# Substitutions in a minibinder against a Corynebacterium carboxylesterase type B domain-containing protein

The starting design was a 63-residue minibinder modelled against a carboxylesterase type B domain-containing protein from Corynebacterium. All structures and changes in binding described here were computed, and none was measured.

Target sequence: MGETEITCAAGTIVGTVRDNARLFGAIPFIAESRPFDDPVAVKQGLLLGATAPHPNALSISAPLGARPGTDCPVVVWLSKPTELGDGFVHVHVPHRDGFEGFLPFAADAIGHFRGVADVKLALRWIQRNIEAFGGDPTNVTVVGAGEEAAVALWLCRRDHYAGEFRRVWAASPVFPRAPYAKRKWIVRYLLSAPLTRDSLNELAEQRPARVGRSYRRYAKCFGPLGPQPHDASELAELAHIRVEDALDPGAIAQFAR

Starting binder sequence: MTARDLMAEVLRDIHGFSHDLKVEKLEQILEYFLETGDKEMIAETLRVMEENGVKLSEVNVKL

Predicted structure:
């Protein structure tokens, strides 16, 4: 009675029916990898029928009657989802934060962030699969607040934008207060380890709490690591962007339809 | 916790670093306090440099 299934390109996904919605949690979209590795997409076929959210997996809420062809507007939440009224497919997208998500390595391309790459893989997954949930893959709005707003804006850059969403709502974006290049030595001090992928993967696997504490100390002093602000000339012209003071559900619902 | 407090913590730990690392860290700390105009911590950083054998000529900092 409270169970439901959807078959999509990623496989068969089991969810629950609640409050006139179909709820799907723990949908993997990134293959298991080390904390500081670039993300790799999950291959088709191994989707587990989870009934509870997983912190590193997608959650989807679809209207109970939505089916392929319903073409519901899709709202991708990089922050905690908010009620918008009927008729939306909601996708909550987690991404790595902290040093794991945003500490640049020397070999990284300029502007590369693993946390942003996590979201890009989720957006690709949505394009391939969301129609099975009754969502319209051509009508996607990305919503984020604070640090997630900065991530949403970063996705709009010409060198990152792949046409996988049409609109961004960015509420009170939070940016780094200091350039990483000037503070790299502090990160080295706090972590007490070489700032290489191999060394930090080992540290995070053996002492994950220390990595987390070191990041909180860093961020309190200098703001988060992550996307810097940039002017509108660097943004893709096809994305409709709103930078707002808050998440306003009524305005977001109107914007996302 | 403030960035000032963190810099002060590094100053207290400085004795445990090699000379090359002392020079590098003290240069960065001195530059930070010069940029923020913190006269008390500029003086403290110079005192710590002297205690640790780091000459002002060894750091790339103006003034």
């Amino acid at each position: 009675m409270g169970e439901t299934e959807i078959t999509c390109a990623a496989g068969t996904i089991v969810g629950t029916v609640r409050d006139n919605a179909r709820l799907f949690g723990a949908i993997p979209f990134i293959a298991e990898s080390r904390p500081f590795d670039d993300p790799v997409a999950v291959k088709q076929g191994l989707l587990l029928g989870a009934t509870a959210p997983h912190p590193n997996a997608l959650s989807i809420s679809a209207p109970l009657g939505a089916r392929p062809g319903t073409d519901c507007p899709v709202v991708v939440w990089l922050s905690k989802p908010t009620e918008l009224g009927d008729g939306f497919v909601h996708v909550h997208v987690p991404h790595r934060d902290g040093f794991e998500g945003f500490l640049p390595f020397a070999a990284d391309a300029i502007g590369h962030f693993r946390g942003v790459a996590d979201v890009k893989l989720a957006l690709r997954w949505i394009q391939r699969n969301i129609e099975a949930f009754g969502g319209d893959p051509t009508n996607v709005t990305v919503v984020g607040a604070g640090e997630e707003a900065a991530v949403a804006l970063w996705l709009c850059r010409r060198d990152h934008y792949a046409g996988e969403f049409r609109r961004v709502w960015a509420a009170s974006p939070v940016f780094p207060r200091a350039p990483y290049a000037k503070r790299k030595w502090i990160v080295r001090y706090l972590l007490s380890a070489p700032l290489t992928r191999d060394s930090l993967n080992e540290l995070a696997e053996q002492r994950p709490a220390r990595v987390g504490r070191s990041y909180r100390r860093y961020a309190k002093c200098f703001g988060p690591l992550g996307p810097q602000p940039h002017d509108a000339s660097e943004l893709a012209e096809l994305a409709h962007i709103r930078v707002e003071d808050a998440l306003d559900p009524g305005a977001i619902a109107q914007f996302a339809r | 916790m403030t960035a000032r407090d963190l810099m002060a913590e590094v100053l207290r730990d400085i004795h445990g670093f090699s000379h090359d690392l002392k020079v590098e860290k003290l240069e960065q700390i001195l530059e930070y306090f010069l940029e923020t105009g913190d006269k008390e911590m500029i003086a403290e950083t110079l005192r710590v440099m002297e205690e640790n054998g780091v000459k002002l000529s060894e750091v790339n900092v103006k003034l």

The binder lay with its first two helices against a helical patch of the target. In helix 1, Ala3 rested on target Phe222, Leu6 on Ile186 and Cys221, Met7 on Trp185 and Ile186, and Val10 on Trp185 and Tyr189. Binder Glu9 and Asp13 hydrogen-bonded to target Tyr189, which also met Phe17 from the following loop, and Glu9 formed a salt bridge with target Arg217. In helix 2, Lys25, Gln28 and Ile29 lay against target Trp185, while Glu35 paired with target Lys182.

Each variant was made from, and compared with, the best design up to that point, termed the reference.

## M1V

M1V was predicted to be neutral, and the starting design remained the reference. Binder Met1, ahead of helix 1, only grazed target Arg217, Lys220 and Cys221, and valine brushed the last two. With so little contact, exchanging one nonpolar side chain for another probably mattered little.

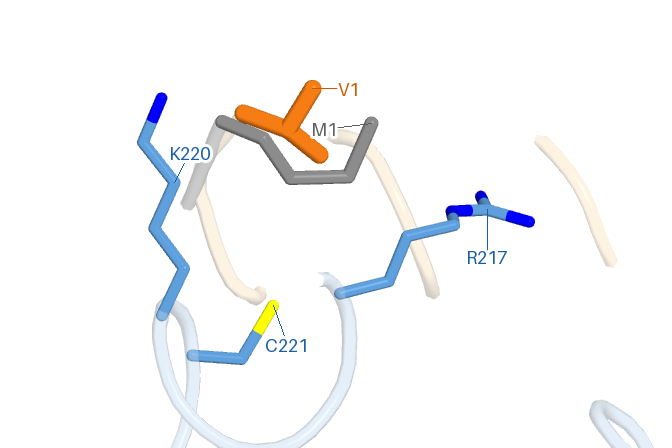
M1V with target Arg217, Lys220 and Cys221; close-ups show the old side chain in gray, the new one in orange and target residues in blue. Only one of the repeated predictions is pictured each time, with dashes for its possible hydrogen bonds; the text goes by what most predictions agree on, which may be fewer bonds.

## K25A

K25A was predicted to be beneficial and became the reference. Alanine kept the contact that binder Lys25 had made with target Trp185, while binder Glu24 gained contact with that ring and Met7 with target Phe222. Trimming a long, charged side chain to a methyl group may have let helix 2 settle more closely around the tryptophan.

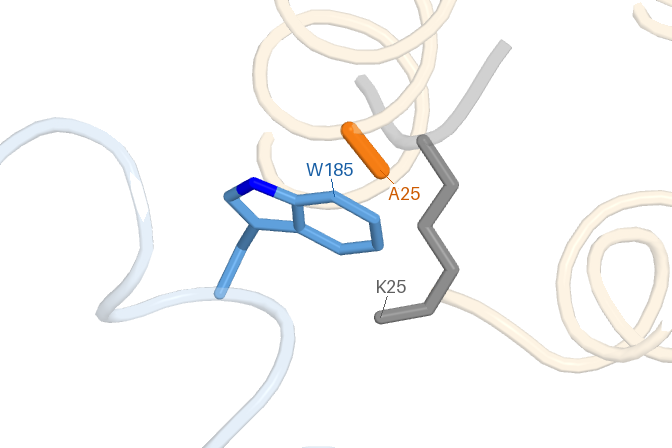
K25A with target Trp185.

## L6V

The prediction for L6V was deleterious. Binder Leu6 had filled nonpolar space against target Ile186 and Cys221, but the valine variant could not be placed reliably, leaving its contacts unknown. Valine is shorter and less favorable in helices than leucine, and either property could have contributed.

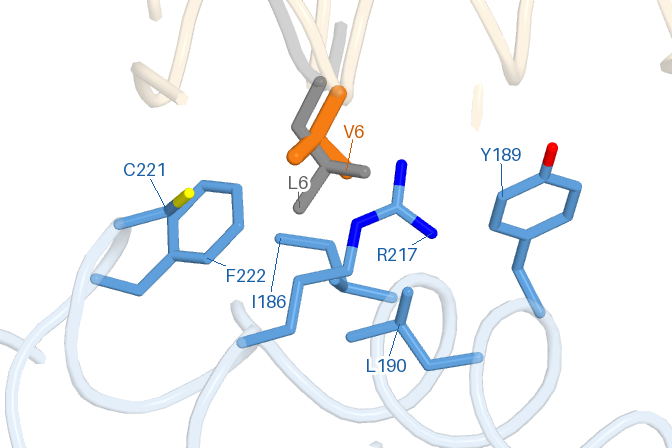
L6V with target Ile186, Tyr189, Leu190, Arg217, Cys221 and Phe222.

## L21H

L21H, in helix 2, was predicted to be beneficial and was carried forward alongside K25A. Binder Leu21 had scarcely reached target Trp185, whereas histidine lay against target Arg188. Binder Glu24 also gained a salt bridge to Arg188, and Met7 made contact with target Ile186. A flat, polar and usually uncharged imidazole plausibly suited the arginine better than leucine did.

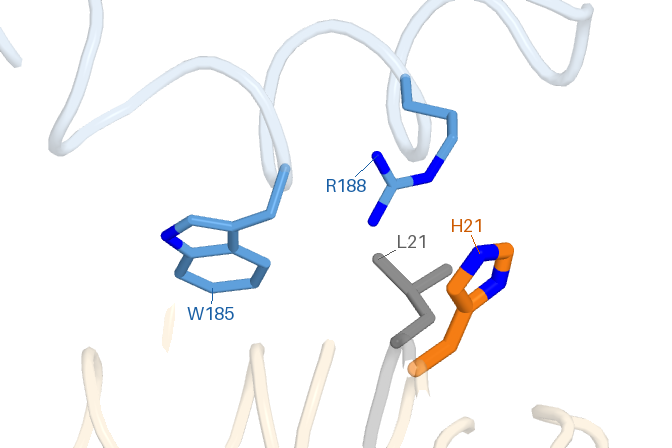
L21H with target Trp185 and Arg188.

## E24W

Introducing E24W was predicted to be deleterious. Binder Glu24 had rested on target Trp185 while pairing with Arg188. Tryptophan touched both, and Lys184 too, but could not form the salt bridge. Binder His21 also left Arg188, and Met7 left target Ile186. The added nonpolar surface apparently did not make up for these losses.

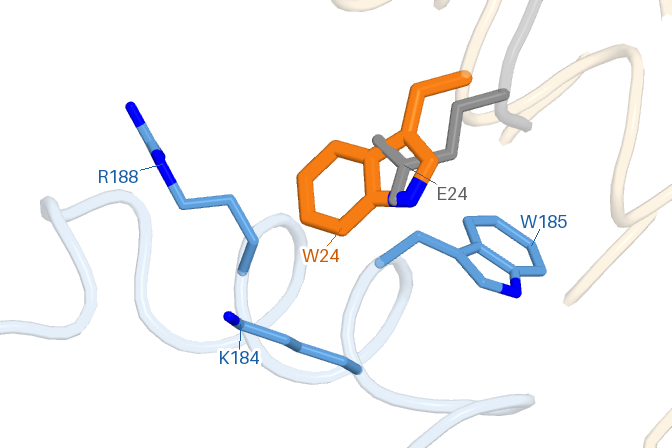
E24W with target Lys184, Trp185 and Arg188.

## L6Y

L6Y was predicted to be strongly deleterious. In the reference, binder Leu6 sat among target Leu190, Cys221 and Phe222. No dependable binding arrangement emerged with tyrosine, so any explanation is tentative, but a rigid ring ending in a hydroxyl may have fitted this nonpolar space poorly.

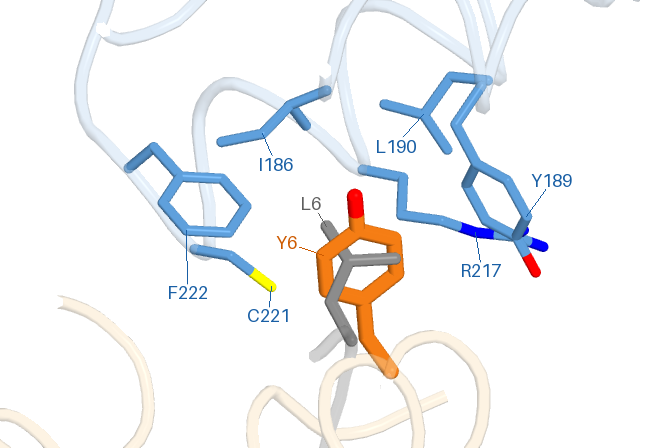
L6Y with target Ile186, Tyr189, Leu190, Arg217, Cys221 and Phe222.

## E9K

The charge reversal E9K was predicted to be beneficial, and it joined K25A and L21H in the reference. Lysine kept the hydrogen bond from binder position 9 to target Tyr189, but gave up glutamate's packing on that ring and its salt bridge with target Arg217. Elsewhere, binder Gln28 gained contact with target Lys182, and Met7 lost Ile186. These contacts did not readily explain the improvement, although they suggested that the Arg217 salt bridge was dispensable.

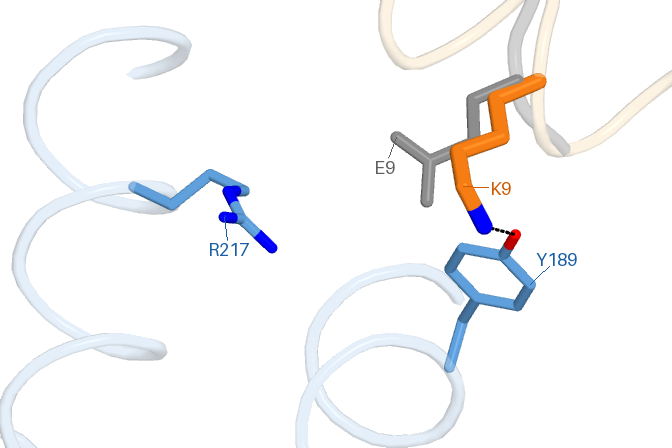
E9K with target Tyr189 and Arg217.

## A25F

For A25F, the predicted effect was strongly deleterious. Phenylalanine still touched target Trp185, as binder Ala25 had, but helix 1 lost contacts: Ala3 with target Cys221, Leu6 with Leu190, and Asp13 its packing on Tyr189. A bulky ring in helix 2 may therefore have levered the binder away from other parts of the site.

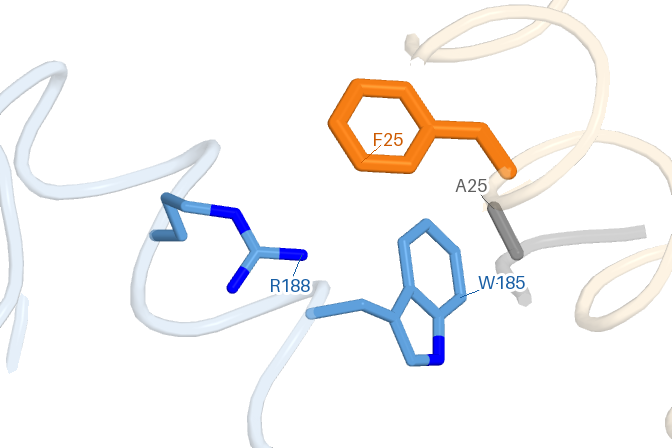
A25F with target Trp185 and Arg188.

## A3G

A3G was predicted to be markedly deleterious. The methyl group of binder Ala3 had nestled against target Cys221 and Phe222, whereas glycine only skimmed Cys221. Binder Leu6 also lost target Leu190. Glycine removed a small nonpolar contact and, being flexible, may have loosened the start of helix 1 as well.

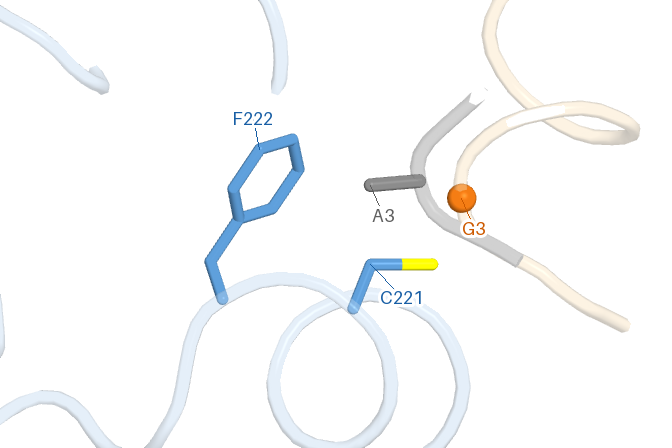
A3G with target Cys221 and Phe222.

## I29V

Shortening a helix 2 side chain with I29V was predicted to be strongly deleterious. Binder Ile29 had pressed on target Trp185, but valine made only a glancing contact with Ile186. Binder Met7 moved from Trp185 to Ile186, and His21 and Glu24 both lost Arg188, although Leu6 gained target Tyr189 and Phe222. A single methylene group thus appeared to help hold the arrangement around Trp185.

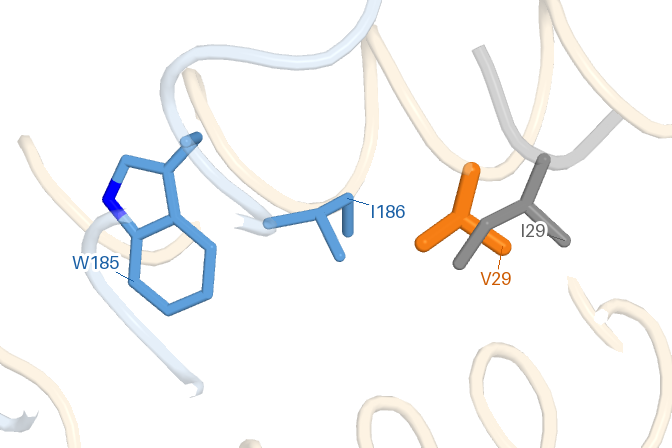
I29V with target Trp185 and Ile186.

## V10E

V10E was predicted to be deleterious. Binder Val10 had bridged target Trp185 and Tyr189, while glutamate lay against Ile186 and Tyr189. Binder Met7 shifted from Trp185 to Ile186, and His21 and Glu24 traded their Arg188 interactions for new ones with Trp185. A carboxylate was probably costly to accommodate in these largely nonpolar surroundings.

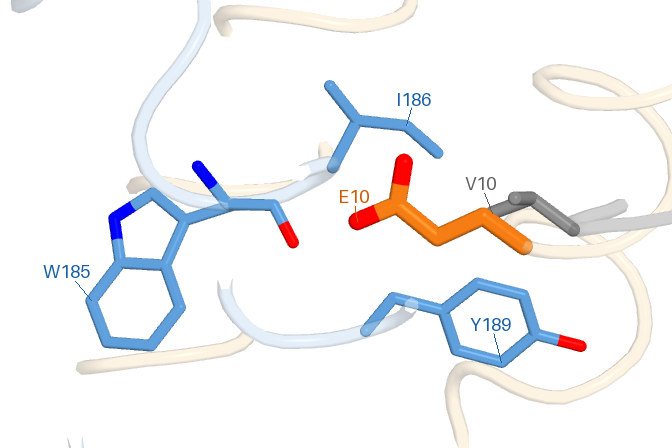
V10E with target Trp185, Ile186 and Tyr189.

## Q28N

Q28N was predicted to be neutral and was not carried forward. The shorter amide kept binder Gln28's contact with target Trp185 but no longer reached Lys182. Target Arg188 lost its salt bridge with binder Glu24, gaining one with Asp20 and a hydrogen bond with Ser18, while binder His21 hydrogen-bonded to the Trp185 backbone. These gains and losses may have roughly cancelled.

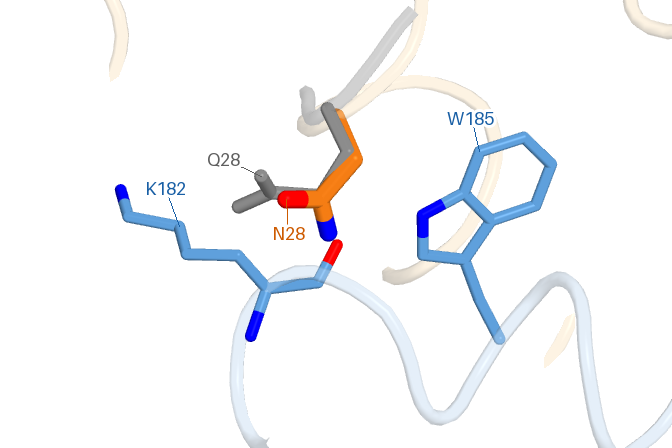
Q28N with target Lys182 and Trp185.

## Q28K

At the same position, Q28K was predicted to be deleterious. Lysine likewise kept target Trp185 and lost Lys182, but the salt bridge between binder Glu31 and Lys182 also disappeared. Binder Met1 gained target Arg217, and Leu6 gained Phe222. Since asparagine had been tolerated without touching Lys182, the likelier cause was the positive charge introduced near that target lysine.

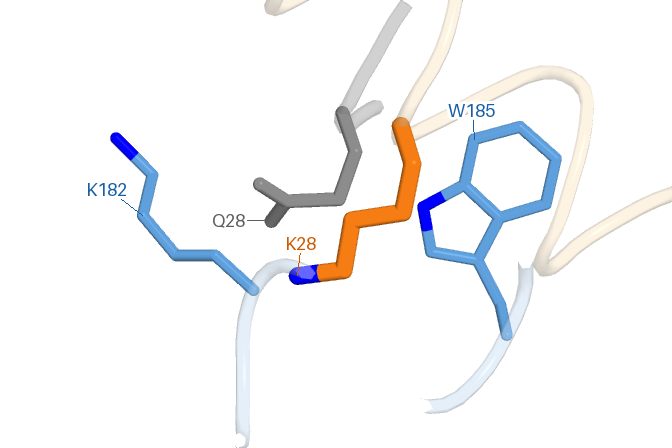
Q28K with target Lys182 and Trp185.

## M1D

A deleterious effect was predicted for M1D. Binder Met1 had lightly touched target Arg217, Lys220 and Cys221, and aspartate made no lasting contact despite the two basic residues. Binder Gln28 also lost target Lys182. Why a position that had tolerated valine should disfavor aspartate was not clear from the contacts.

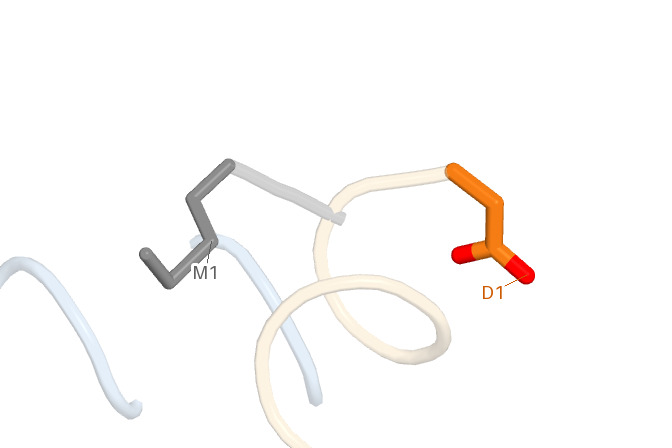
M1D, with the old binder laid onto the new pose and no target residue close enough to be drawn.

## A25V

A25V was predicted to be strongly deleterious. Valine, like binder Ala25, touched target Trp185, but Glu24 lost its contact with that ring and His21 left target Arg188. Binder Leu6 exchanged target Ile186 for Phe222. Alanine had now outperformed lysine, phenylalanine and valine, suggesting that there was little room here beyond a methyl group.

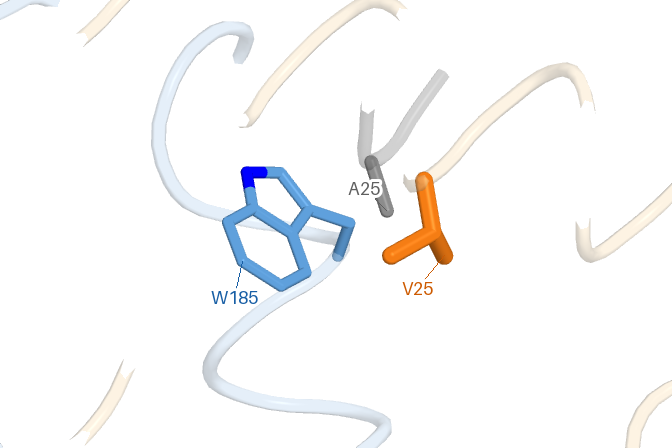
A25V with target Trp185.

## H21K

With H21K, the predicted change was deleterious. Lysine lay against target Arg188, as binder His21 had, but brought a positive charge close to the arginine's own. Binder Leu6 gained contact with target Phe222. Repulsion was the probable cost, and histidine may have surpassed both leucine and lysine by reaching Arg188 without a full charge.

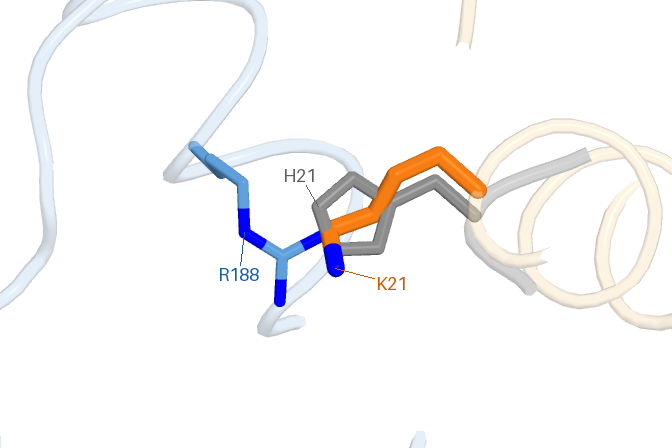
H21K with target Arg188.

## K9Y

K9Y was predicted to be severely deleterious. Tyrosine replaced the hydrogen bond between binder Lys9 and target Tyr189 with packing on the ring. Binder Gln28 lost target Lys182, while Leu6 gained Phe222. Both glutamate and lysine had hydrogen-bonded to Tyr189, so this position may have needed a flexible polar side chain able to reach the hydroxyl.

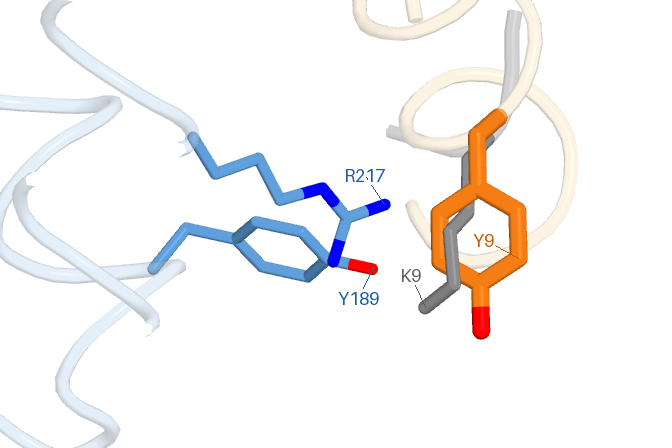
K9Y with target Tyr189 and Arg217.

## L6W

L6W was predicted to be deleterious. Tryptophan kept binder Leu6's contacts with target Leu190 and Cys221 and reached Tyr189 and Arg217, but lost Ile186. Binder Lys9 gained packing on Tyr189, and Ala3 lost Cys221. Smaller and larger replacements had all fared worse than leucine, suggesting that shape mattered more here than the amount of nonpolar surface.

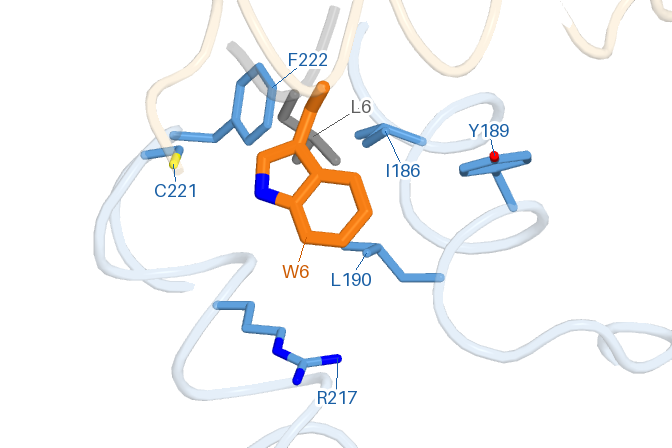
L6W with target Tyr189, Leu190, Arg217, Cys221, Ile186 and Phe222.

## The final design

The best design carried K25A, L21H and E9K. It was predicted to bind far better than the starting design, and its interface was modelled with confidence.

Final binder sequence: MTARDLMAKVLRDIHGFSHDHKVEALEQILEYFLETGDKEMIAETLRVMEENGVKLSEVNVKL

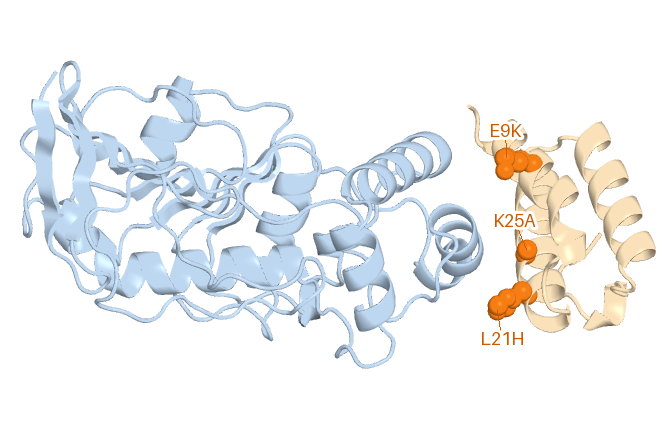
The final complex, with the target in pale blue, the binder in pale orange and the side chains that differ from the start as orange spheres.

## What the predictions favor at this site

The predictions favored a closely fitted, largely nonpolar surround for target Trp185, supplied by binder Met7, Val10, Ala25 and Ile29, with Glu24 and Gln28 alongside. Position 25 did best with alanine, position 29 needed the reach of isoleucine, and position 10 preferred valine to a charged glutamate. Toward target Ile186, Leu190, Cys221 and Phe222, the preferred residues were alanine at binder position 3 and leucine at position 6.

At the polar edges, target Tyr189 was best served by hydrogen bonds from binder Lys9 and Asp13, with Val10 and Phe17 against its ring. Target Arg188 favored histidine at binder position 21 and glutamate at 24. Near target Lys182, which paired with binder Glu31, either uncharged amide suited position 28. Position 1 accepted methionine or valine, but aspartate was disfavored.

The predictions argued against placing lysine at binder positions 21 or 28, beside the target's basic residues, and against trimming Ala3, Leu6 or Ile29. They also disfavored every aromatic substitution tried at positions 6, 9, 24 and 25, even where the new ring touched more of the target.